Designing a minibinder against the bacterial ribonuclease P protein

A phenylalanine on a helix of the bacterial ribonuclease P protein component marks this site, which also includes a neighbouring strand and many arginines and lysines. The starting binder is an acidic, largely helical protein of 91 residues.

Target sequence: MDSHAESQSDKKFVYRRRHRLSGGAQFAAVFEAKLRKSRGVITVFLLATEHDEHRLGLSVGRRVGNAVVRGRFKRMMREVFRHQRTEFPVPNAGGAYDIVITTRKHDALSVEEYSKLVVEAVEAAHRIHEKRAGR

Starting binder: GEEEEDEEVVLTPEQRRMYRRLFRVFRRFMREYGYSRADRRAGLVIFRQAVDMGMSAEDAMDFFFNNFFGGDDDDDDDDEAYELAYREFFR

Backbone model:
């Protein structure tokens, strides 16, 4: 009965199916919220939800690169999300964000560089969300 | 470092014509493949986002295909569906 450490590790640094946006309706809902911010090559879209955990959607089409380039970028974004999932801001009114990340064609960056861009963009979008809510 | 642009792109007459053509083809495609009314609305929202970002017709089609059919990572099994949609849009 000693799963304490394992449970904590699972919750802090995981990316599971429940954290994934899938299907056009979920992506459409995020885009329709009109909450978009860019930092460098990274653009994020946020939708405030009543869910208790952030979810990630990746919008990485063929204009970004070939399958190898897209695959690497997607893996890097999942890594960033996995490490930042519990540290991203949440709406002050409660809940969490659905987060869509997209990019354009670019020379690959390190995970640290991507993390900085993603975190800054999410924080900027969060500030706009709170400004719209009057906070 | 100020905020990146977060407003909709104002459409030129050419972009509006492109959007109307894509929308007409999109509706036919969704009906042909039996997608629900909710799916068709979601697809319209995704197309409008691509237009709002100033994408070319080809990039808007790619954006739609990727976001509407995507959601699973690392899976390229949708290449055939993408090829059919591409040919229909640019025939």
């Amino acid at each position: 009965m000693d799963s304490h450490a394992e449970s904590q590790s699972d919750k802090k640094f995981v990316y599971r199916r429940r954290h994934r946006l899938s299907g056009g309706a979920q992506f459409a809902a995020v885009f329709e919220a009109k909450l978009r911010k860019s930092r460098g090559v990274i653009t994020v879209f946020l939708l405030a939800t009543e869910h208790d955990e952030h979810r990630l959607g990746l919008s990485v089409g063929r204009r970004v690169g070939n399958a190898v380039v897209r695959g690497r970028f997607k893996r890097m974004m999942r890594e960033v999300f996995r490490h930042q999932r519990t540290e991203f801001p949440v709406p002050n009114a409660g809940g969490a964000y659905d987060i869509v990340i997209t990019t354009r064609k670019h020379d690959a960056l390190s995970v640290e560089e991507y993390s900085k861009l993603v975190v800054e963009a999410v924080e900027a979008a969060h500030r706009i969300h709170e400004k719209r809510a009057g906070r | 470092g100020e905020e990146e642009e977060d407003e909709e792109v104002v459409l030129t007459p050419e972009q509006r014509r492109m959007y109307r053509r894509l929308f007409r083809v999109f509706r036919r495609f969704m009906r042909e493949y039996g997608y629900s009314r909710a799916d068709r609305r979601a697809g319209l929202v995704i197309f409008r986002q691509a237009v709002d970002m100033g994408m070319s017709a080809e990039d808007a089609m790619d954006f739609f295909f990727n976001n509407f059919f995507g959601g699973d990572d690392d899976d390229d099994d949708d290449d055939e569906a993408y090829e059919l949609a591409y040919r229909e849009f640019f025939r």

Nothing here was tested at the bench: all structures and binding effects are computed. Every change is made in the binder, and each mutant is compared with the baseline, the best design so far.

1. Problem: Q49, in the binder's second helix, rests against target F31 and F45. Is Q49N predicted to impair binding? Solution: Yes, predicted binding is impaired, and the baseline stays. The mutant has no reliable pose. Asparagine keeps the amide but is one carbon shorter, so it may fall short of the rings.

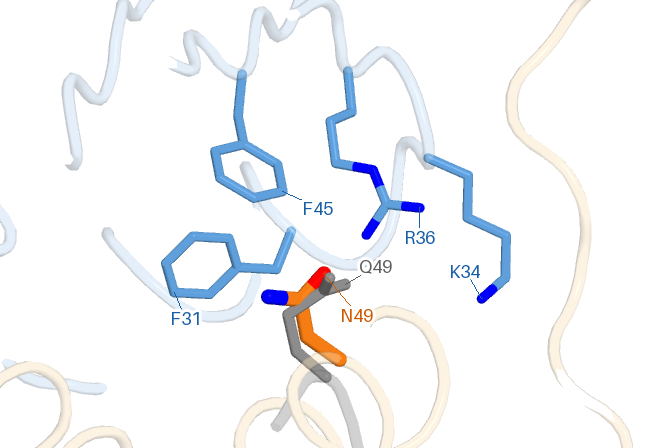
Q49N beside target F31, K34, R36 and F45, with the old side chain gray, the new one orange and target residues blue. These views use one predicted model apiece and draw its polar contacts as dashes; some don't hold up in repeat predictions, and the text doesn't count them.

2. Problem: Q49M puts methionine in place of the same glutamine, against target F31 and F45. Is binding lost in the model? Solution: Yes, predicted binding declines, again without a dependable pose. Methionine has the reach but lacks the amide, so the position may need both glutamine's length and its polarity. Q49 stays.

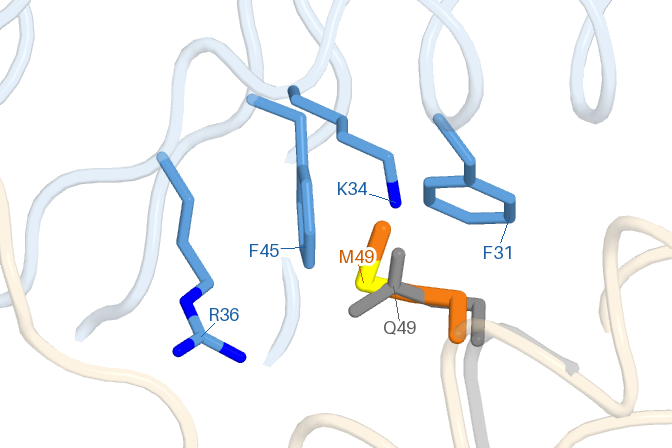
Q49M with target F31, K34, R36 and F45.

3. Problem: M53, a turn further along, lies against target F45. Tell me if M53I compromises predicted binding. Solution: Yes, it is compromised, and the change is dropped. The model cannot place this mutant with confidence. Branched isoleucine may lack the reach and flexibility of methionine.

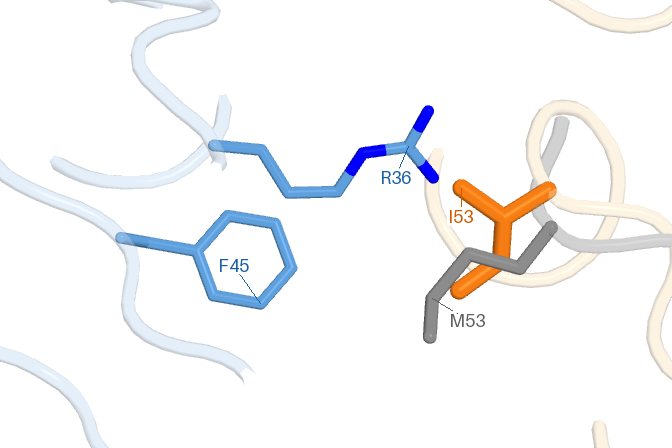
M53I with target R36 and F45.

4. Problem: D78, in the binder's fourth helix, has no consistent contact with the target. Does D78Y weaken or strengthen predicted binding? Solution: It strengthens it greatly, and this mutant becomes the baseline. Y78 lies against target R62, probably because an aromatic ring offers a broad surface to arginine's flat, charged end. Binder M53 also meets target R36 and binder N66 hydrogen-bonds to target S59, while the second helix loses packing on target G24 and A25.

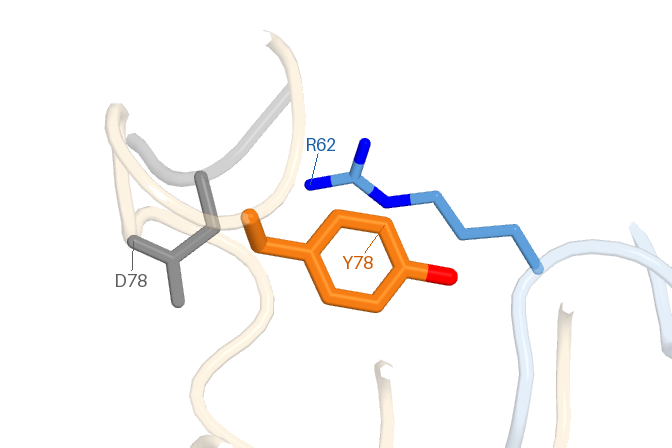
D78Y with target R62, the old binder laid onto the new pose.

5. Problem: V45, in the second helix, sits against target A28 and E32. Is V45I expected to impair binding? Solution: No; predicted binding is left intact. Isoleucine touches the same residues, so its extra carbon seems to fit without adding anything. The baseline keeps valine.

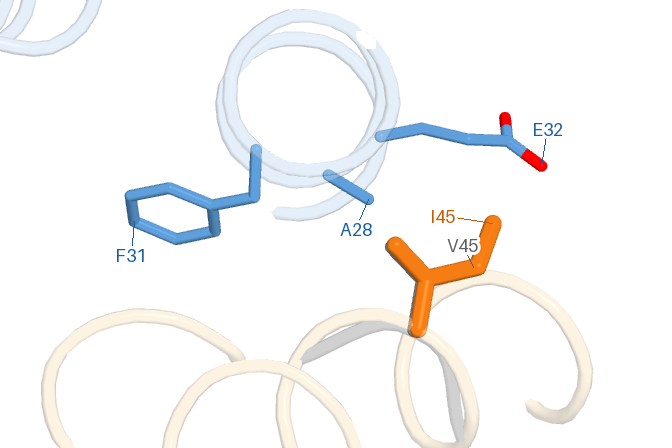
V45I with target A28, F31 and E32.

6. Problem: E3, in the binder's opening loop, touches target K37 and A124 and forms salt bridges with K37, R39 and R127. V45 sits on target A28 and E32. Is binding lost with E3D/V45I? Solution: No, the model has it preserved, and the baseline stands. I45 packs as before, while the shorter D3 keeps only the bridge to R127. Since V45I alone is neutral, the lost bridges probably contribute little.

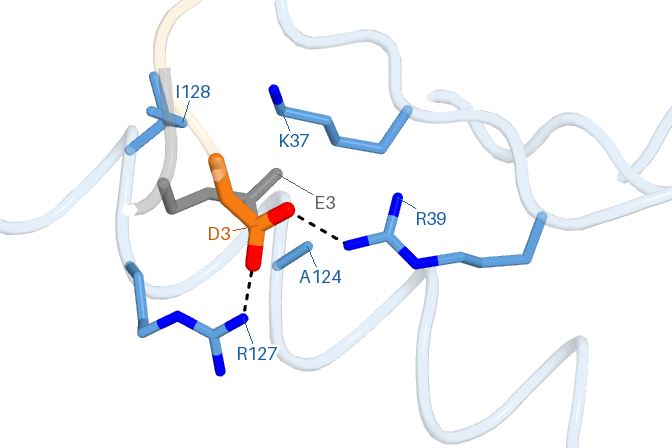
E3D with target K37, R39, A124, R127 and I128.

7. Problem: F47, in the second helix, makes no lasting contact with the target. Tell me if F47V compromises binding. Solution: Yes, predicted binding is compromised, so F47 stays. Valine does not reach the target either, but contacts rearrange: the binder gains some at target G24 and Y15, while its M53 leaves target R36 and its D62 leaves target R63. The large ring may support the binder's own fold.

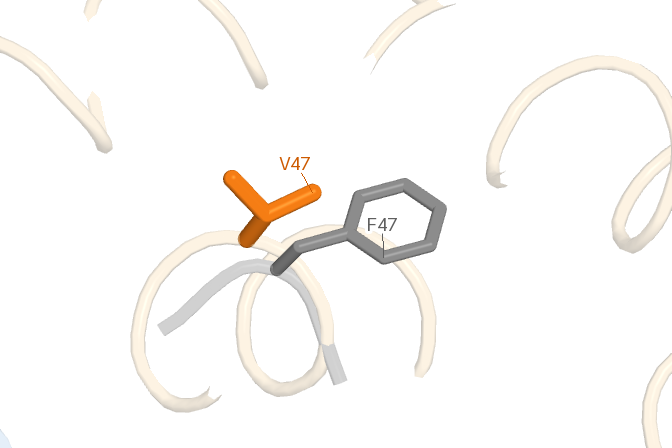
F47V, with no target residue near enough to draw.

8. Problem: E5, in the opening loop, touches target I128 and R132 and forms a salt bridge with the latter. Does E5A weaken or strengthen binding? Solution: It strengthens predicted binding, giving a new baseline. A5 gives up R132 but stays against I128, whose nonpolar surface may suit a methyl group better than a charge. Binder E7 gains a backbone hydrogen bond to target R36 as binder D6 loses its salt bridge there. Farther away, binder D75 pairs with target R20, and binder E80 meets target F13.

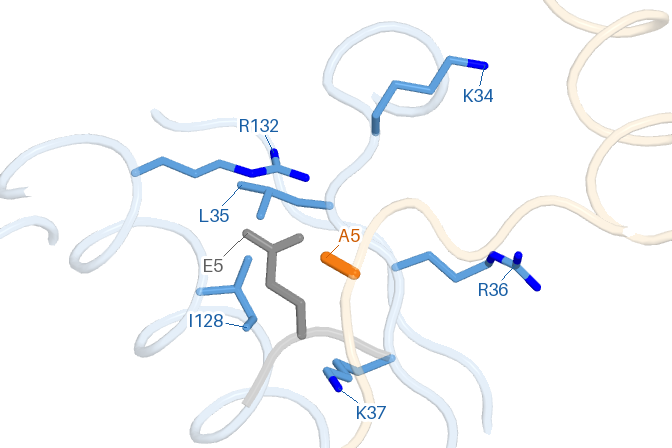
E5A with target L35, R36, K37, I128 and R132.

9. Problem: E2, in the opening loop, grazes target R127, and D39, in the second helix, rests on target L21. Does E2H/D39G impair binding? Solution: Yes, binding is predicted to suffer, and the pair is set aside. H2 only brushes target K37, G39 loses L21, and binder G71 loses its backbone hydrogen bond to target K74. Both changes remove negative charge opposite a basic target, and glycine can loosen a helix, so either could be responsible.

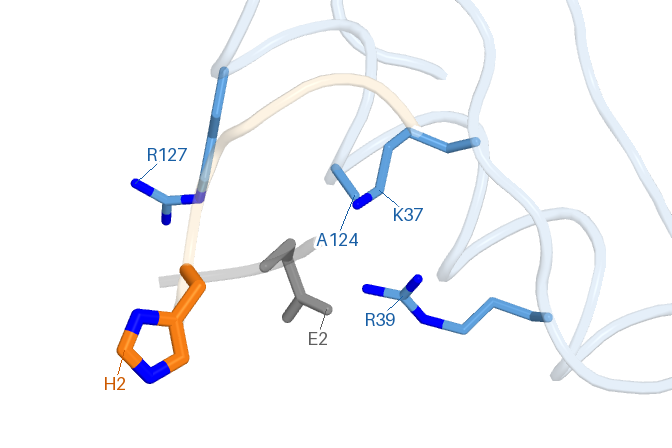
E2H with target K37, R39, A124 and R127.

10. Problem: E83, in the fourth helix, has no regular target partner in the current baseline. Is binding lost with E83Y? Solution: Yes, computed binding declines, and E83 stays. The tyrosine finds no partner either. Elsewhere, binder Y35, D39 and D73 lose contacts with target R17, L21 and R62, respectively. The lost negative charge may matter, but local contacts do not explain the result.

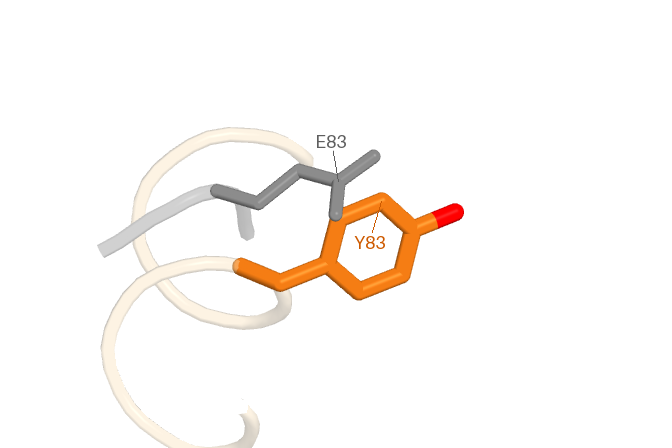
E83Y, with no target residue within drawing range.

11. Problem: Y33, in the binder's first helix, lies against target F13. Tell me if Y33F compromises binding. Solution: Yes, in the model it does, so tyrosine is retained. The new ring leaves F13 and only skims target V14. Binder D52 loses its salt bridge to target K34, although binder D6 regains one to target R36. The hydroxyl may help position the ring.

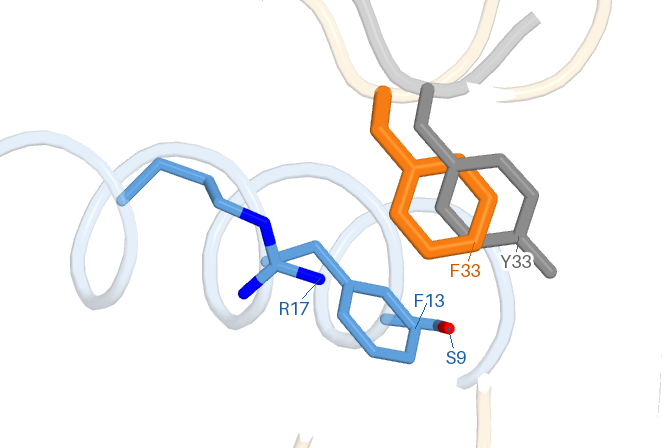
Y33F with target S9, F13 and R17.

12. Problem: A42, in the second helix, lightly touches target G24, A25 and A28. Does A42S weaken or strengthen binding? Solution: Neither; predicted binding is steady, and the baseline is unchanged. Serine is nearly as small and makes the same light contacts. Binder E3, Y35 and D39 slip off target K37, R17 and L21, suggesting that those contacts are dispensable.

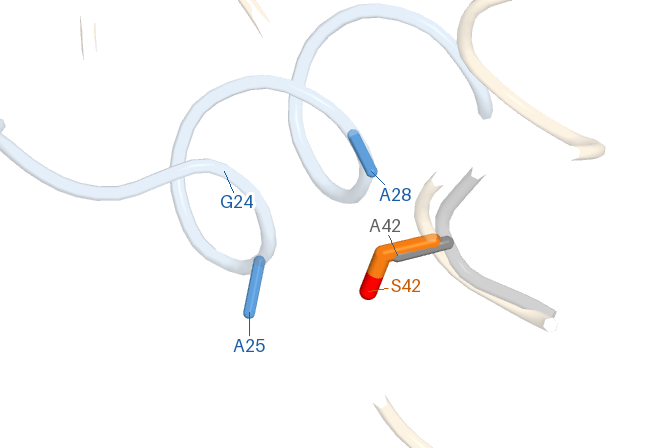
A42S with target G24, A25 and A28.

13. Problem: E58, in the binder's third helix, lies along target R63. Does E58I impair binding? Solution: Yes, modelled binding is impaired, so E58 stays. Isoleucine still touches R63 but offers it no opposite charge, which may be the cost. Binder D75 and E80 also lose target R20 and F13, while binder D6 gains a backbone hydrogen bond to target R36.

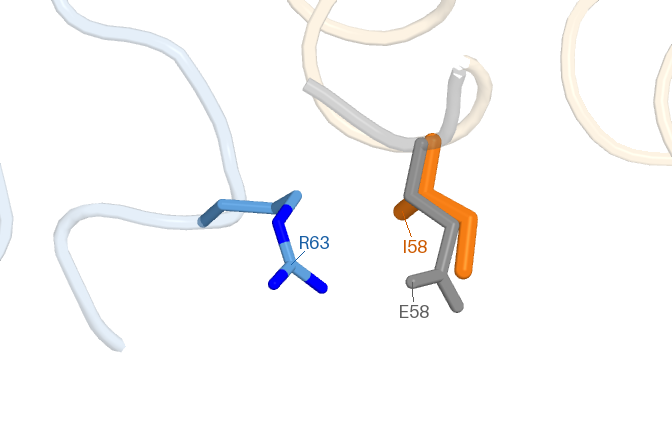
E58I with target R63.

14. Problem: F68, at the end of the third helix, just brushes target G24. Is binding lost with F68Y? Solution: Yes, predicted binding falls sharply, and the mutant is discarded. Y68 still only brushes G24, but the whole pose shifts, bringing binder D72 against target Y15 and L58 and breaking contacts at target K37, R17 and L21. The added hydroxyl may not fit the ring's surroundings, though the contacts leave the size of the drop unexplained.

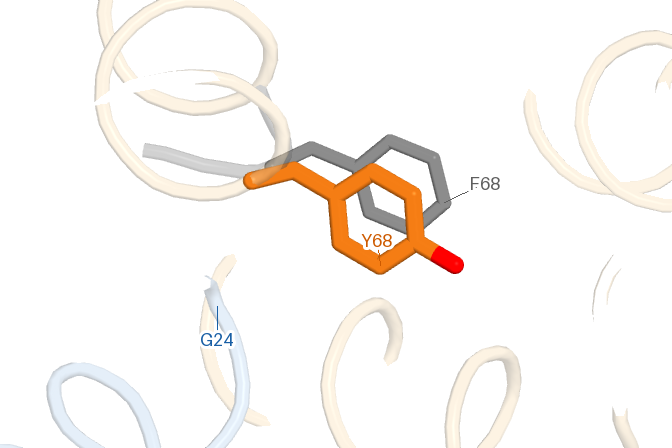
F68Y with target G24.

15. Problem: E8, in the opening loop, now has no stable target contact, and E80, in the fourth helix, rests on target F13. Tell me if E8P/E80K compromises binding. Solution: It doesn't; it strengthens predicted binding and becomes the baseline. P8 grazes target R36, K80 has no lasting partner, and packing on target R17, L21 and F45 is lost. Proline might steady the loop, or lysine might ease repulsion among the binder's acids, but neither change is tested alone.

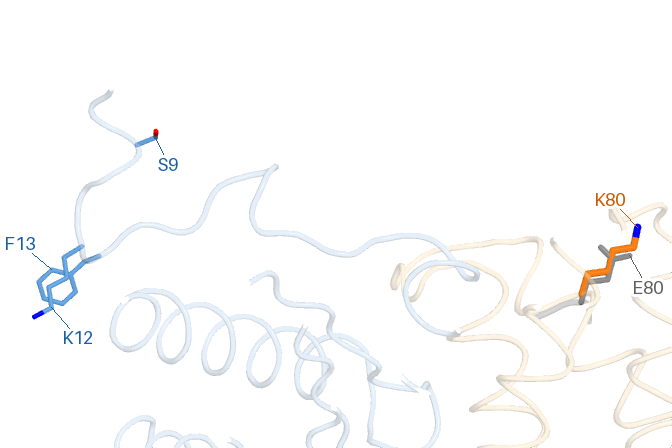
E80K with target S9, K12 and F13.

16. Problem: Binder E58 lies along target R63, and binder Y78 against target R62. Does E58P/Y78D weaken or strengthen binding? Solution: It weakens predicted binding, so both changes are dropped. P58 still touches R63, but D78 loses R62, and binder G71 loses its hydrogen bond to target K74. Undoing the helpful tyrosine is a plausible cause, though proline also removes the charge beside R63 and may strain the helix.

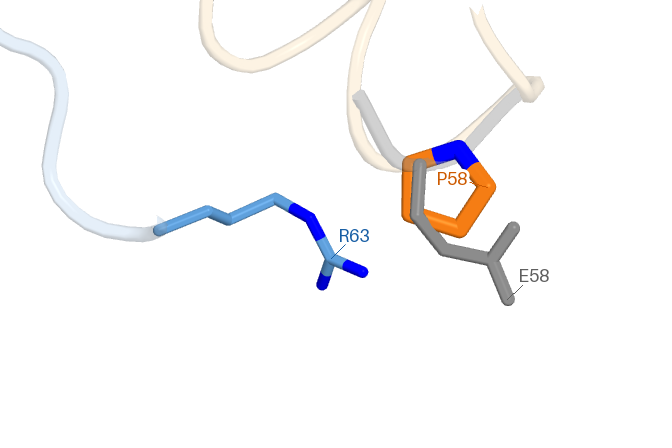
E58P with target R63.

17. Problem: In the present baseline, binder A42 still lightly touches target G24, A25 and A28. Does A42S impair binding here? Solution: No; binding is predicted to remain intact. Serine keeps the same light contacts, so either small residue seems to serve. The baseline keeps alanine.

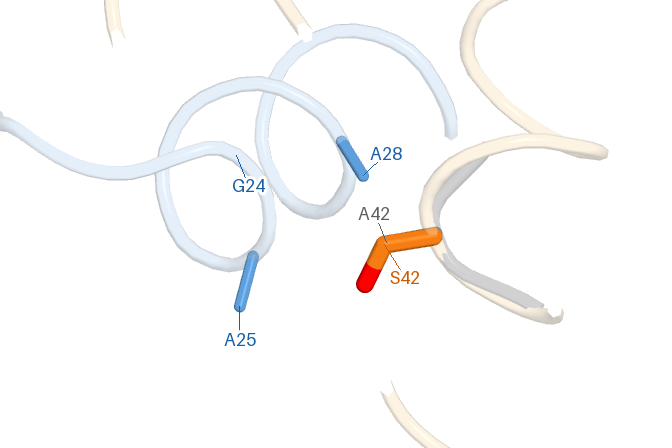
A42S beside target G24, A25 and A28.

The best design is the baseline set by mutant 15, carrying E5A/E8P/D78Y/E80K. Its interface is modelled with confidence, and its predicted binding is far better than that of the starting binder.

Final binder: GEEEADEPVVLTPEQRRMYRRLFRVFRRFMREYGYSRADRRAGLVIFRQAVDMGMSAEDAMDFFFNNFFGGDDDDDDYDKAYELAYREFFR

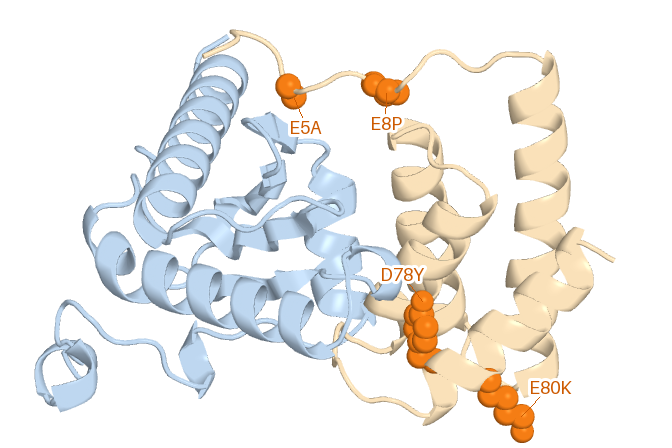
The final complex, with the target pale blue, the binder pale orange and side chains that differ from the start as orange spheres.

The predictions favor a binder that surrounds target F31 with I46, Q49, F63 and N67, with Q49 also reaching target F45. Of these, only position 49 is varied, and glutamine beats both asparagine and methionine. Nearby, methionine is preferred at binder position 53, while position 42 accepts alanine or serine and position 45 valine or isoleucine.

At the basic patch, the models favor tyrosine at binder position 78 against target R62 and glutamate at 58 beside target R63. Binder D59, D62, D73 and D79 supply further polar contacts to this patch, and binder N66 and N67 hydrogen-bond to target S59. The opening loop follows target residues 35 to 38 and does better with alanine at position 5 against target I128, even at the price of a salt bridge. P8 and K80 are supported only as a pair.

Above all, the predictions argue against a hydroxyl on binder F68. They also disfavor removing the hydroxyl from binder Y33, shrinking its F47 or replacing its E83 with tyrosine, even though F47 and E83 make no steady contact with the target.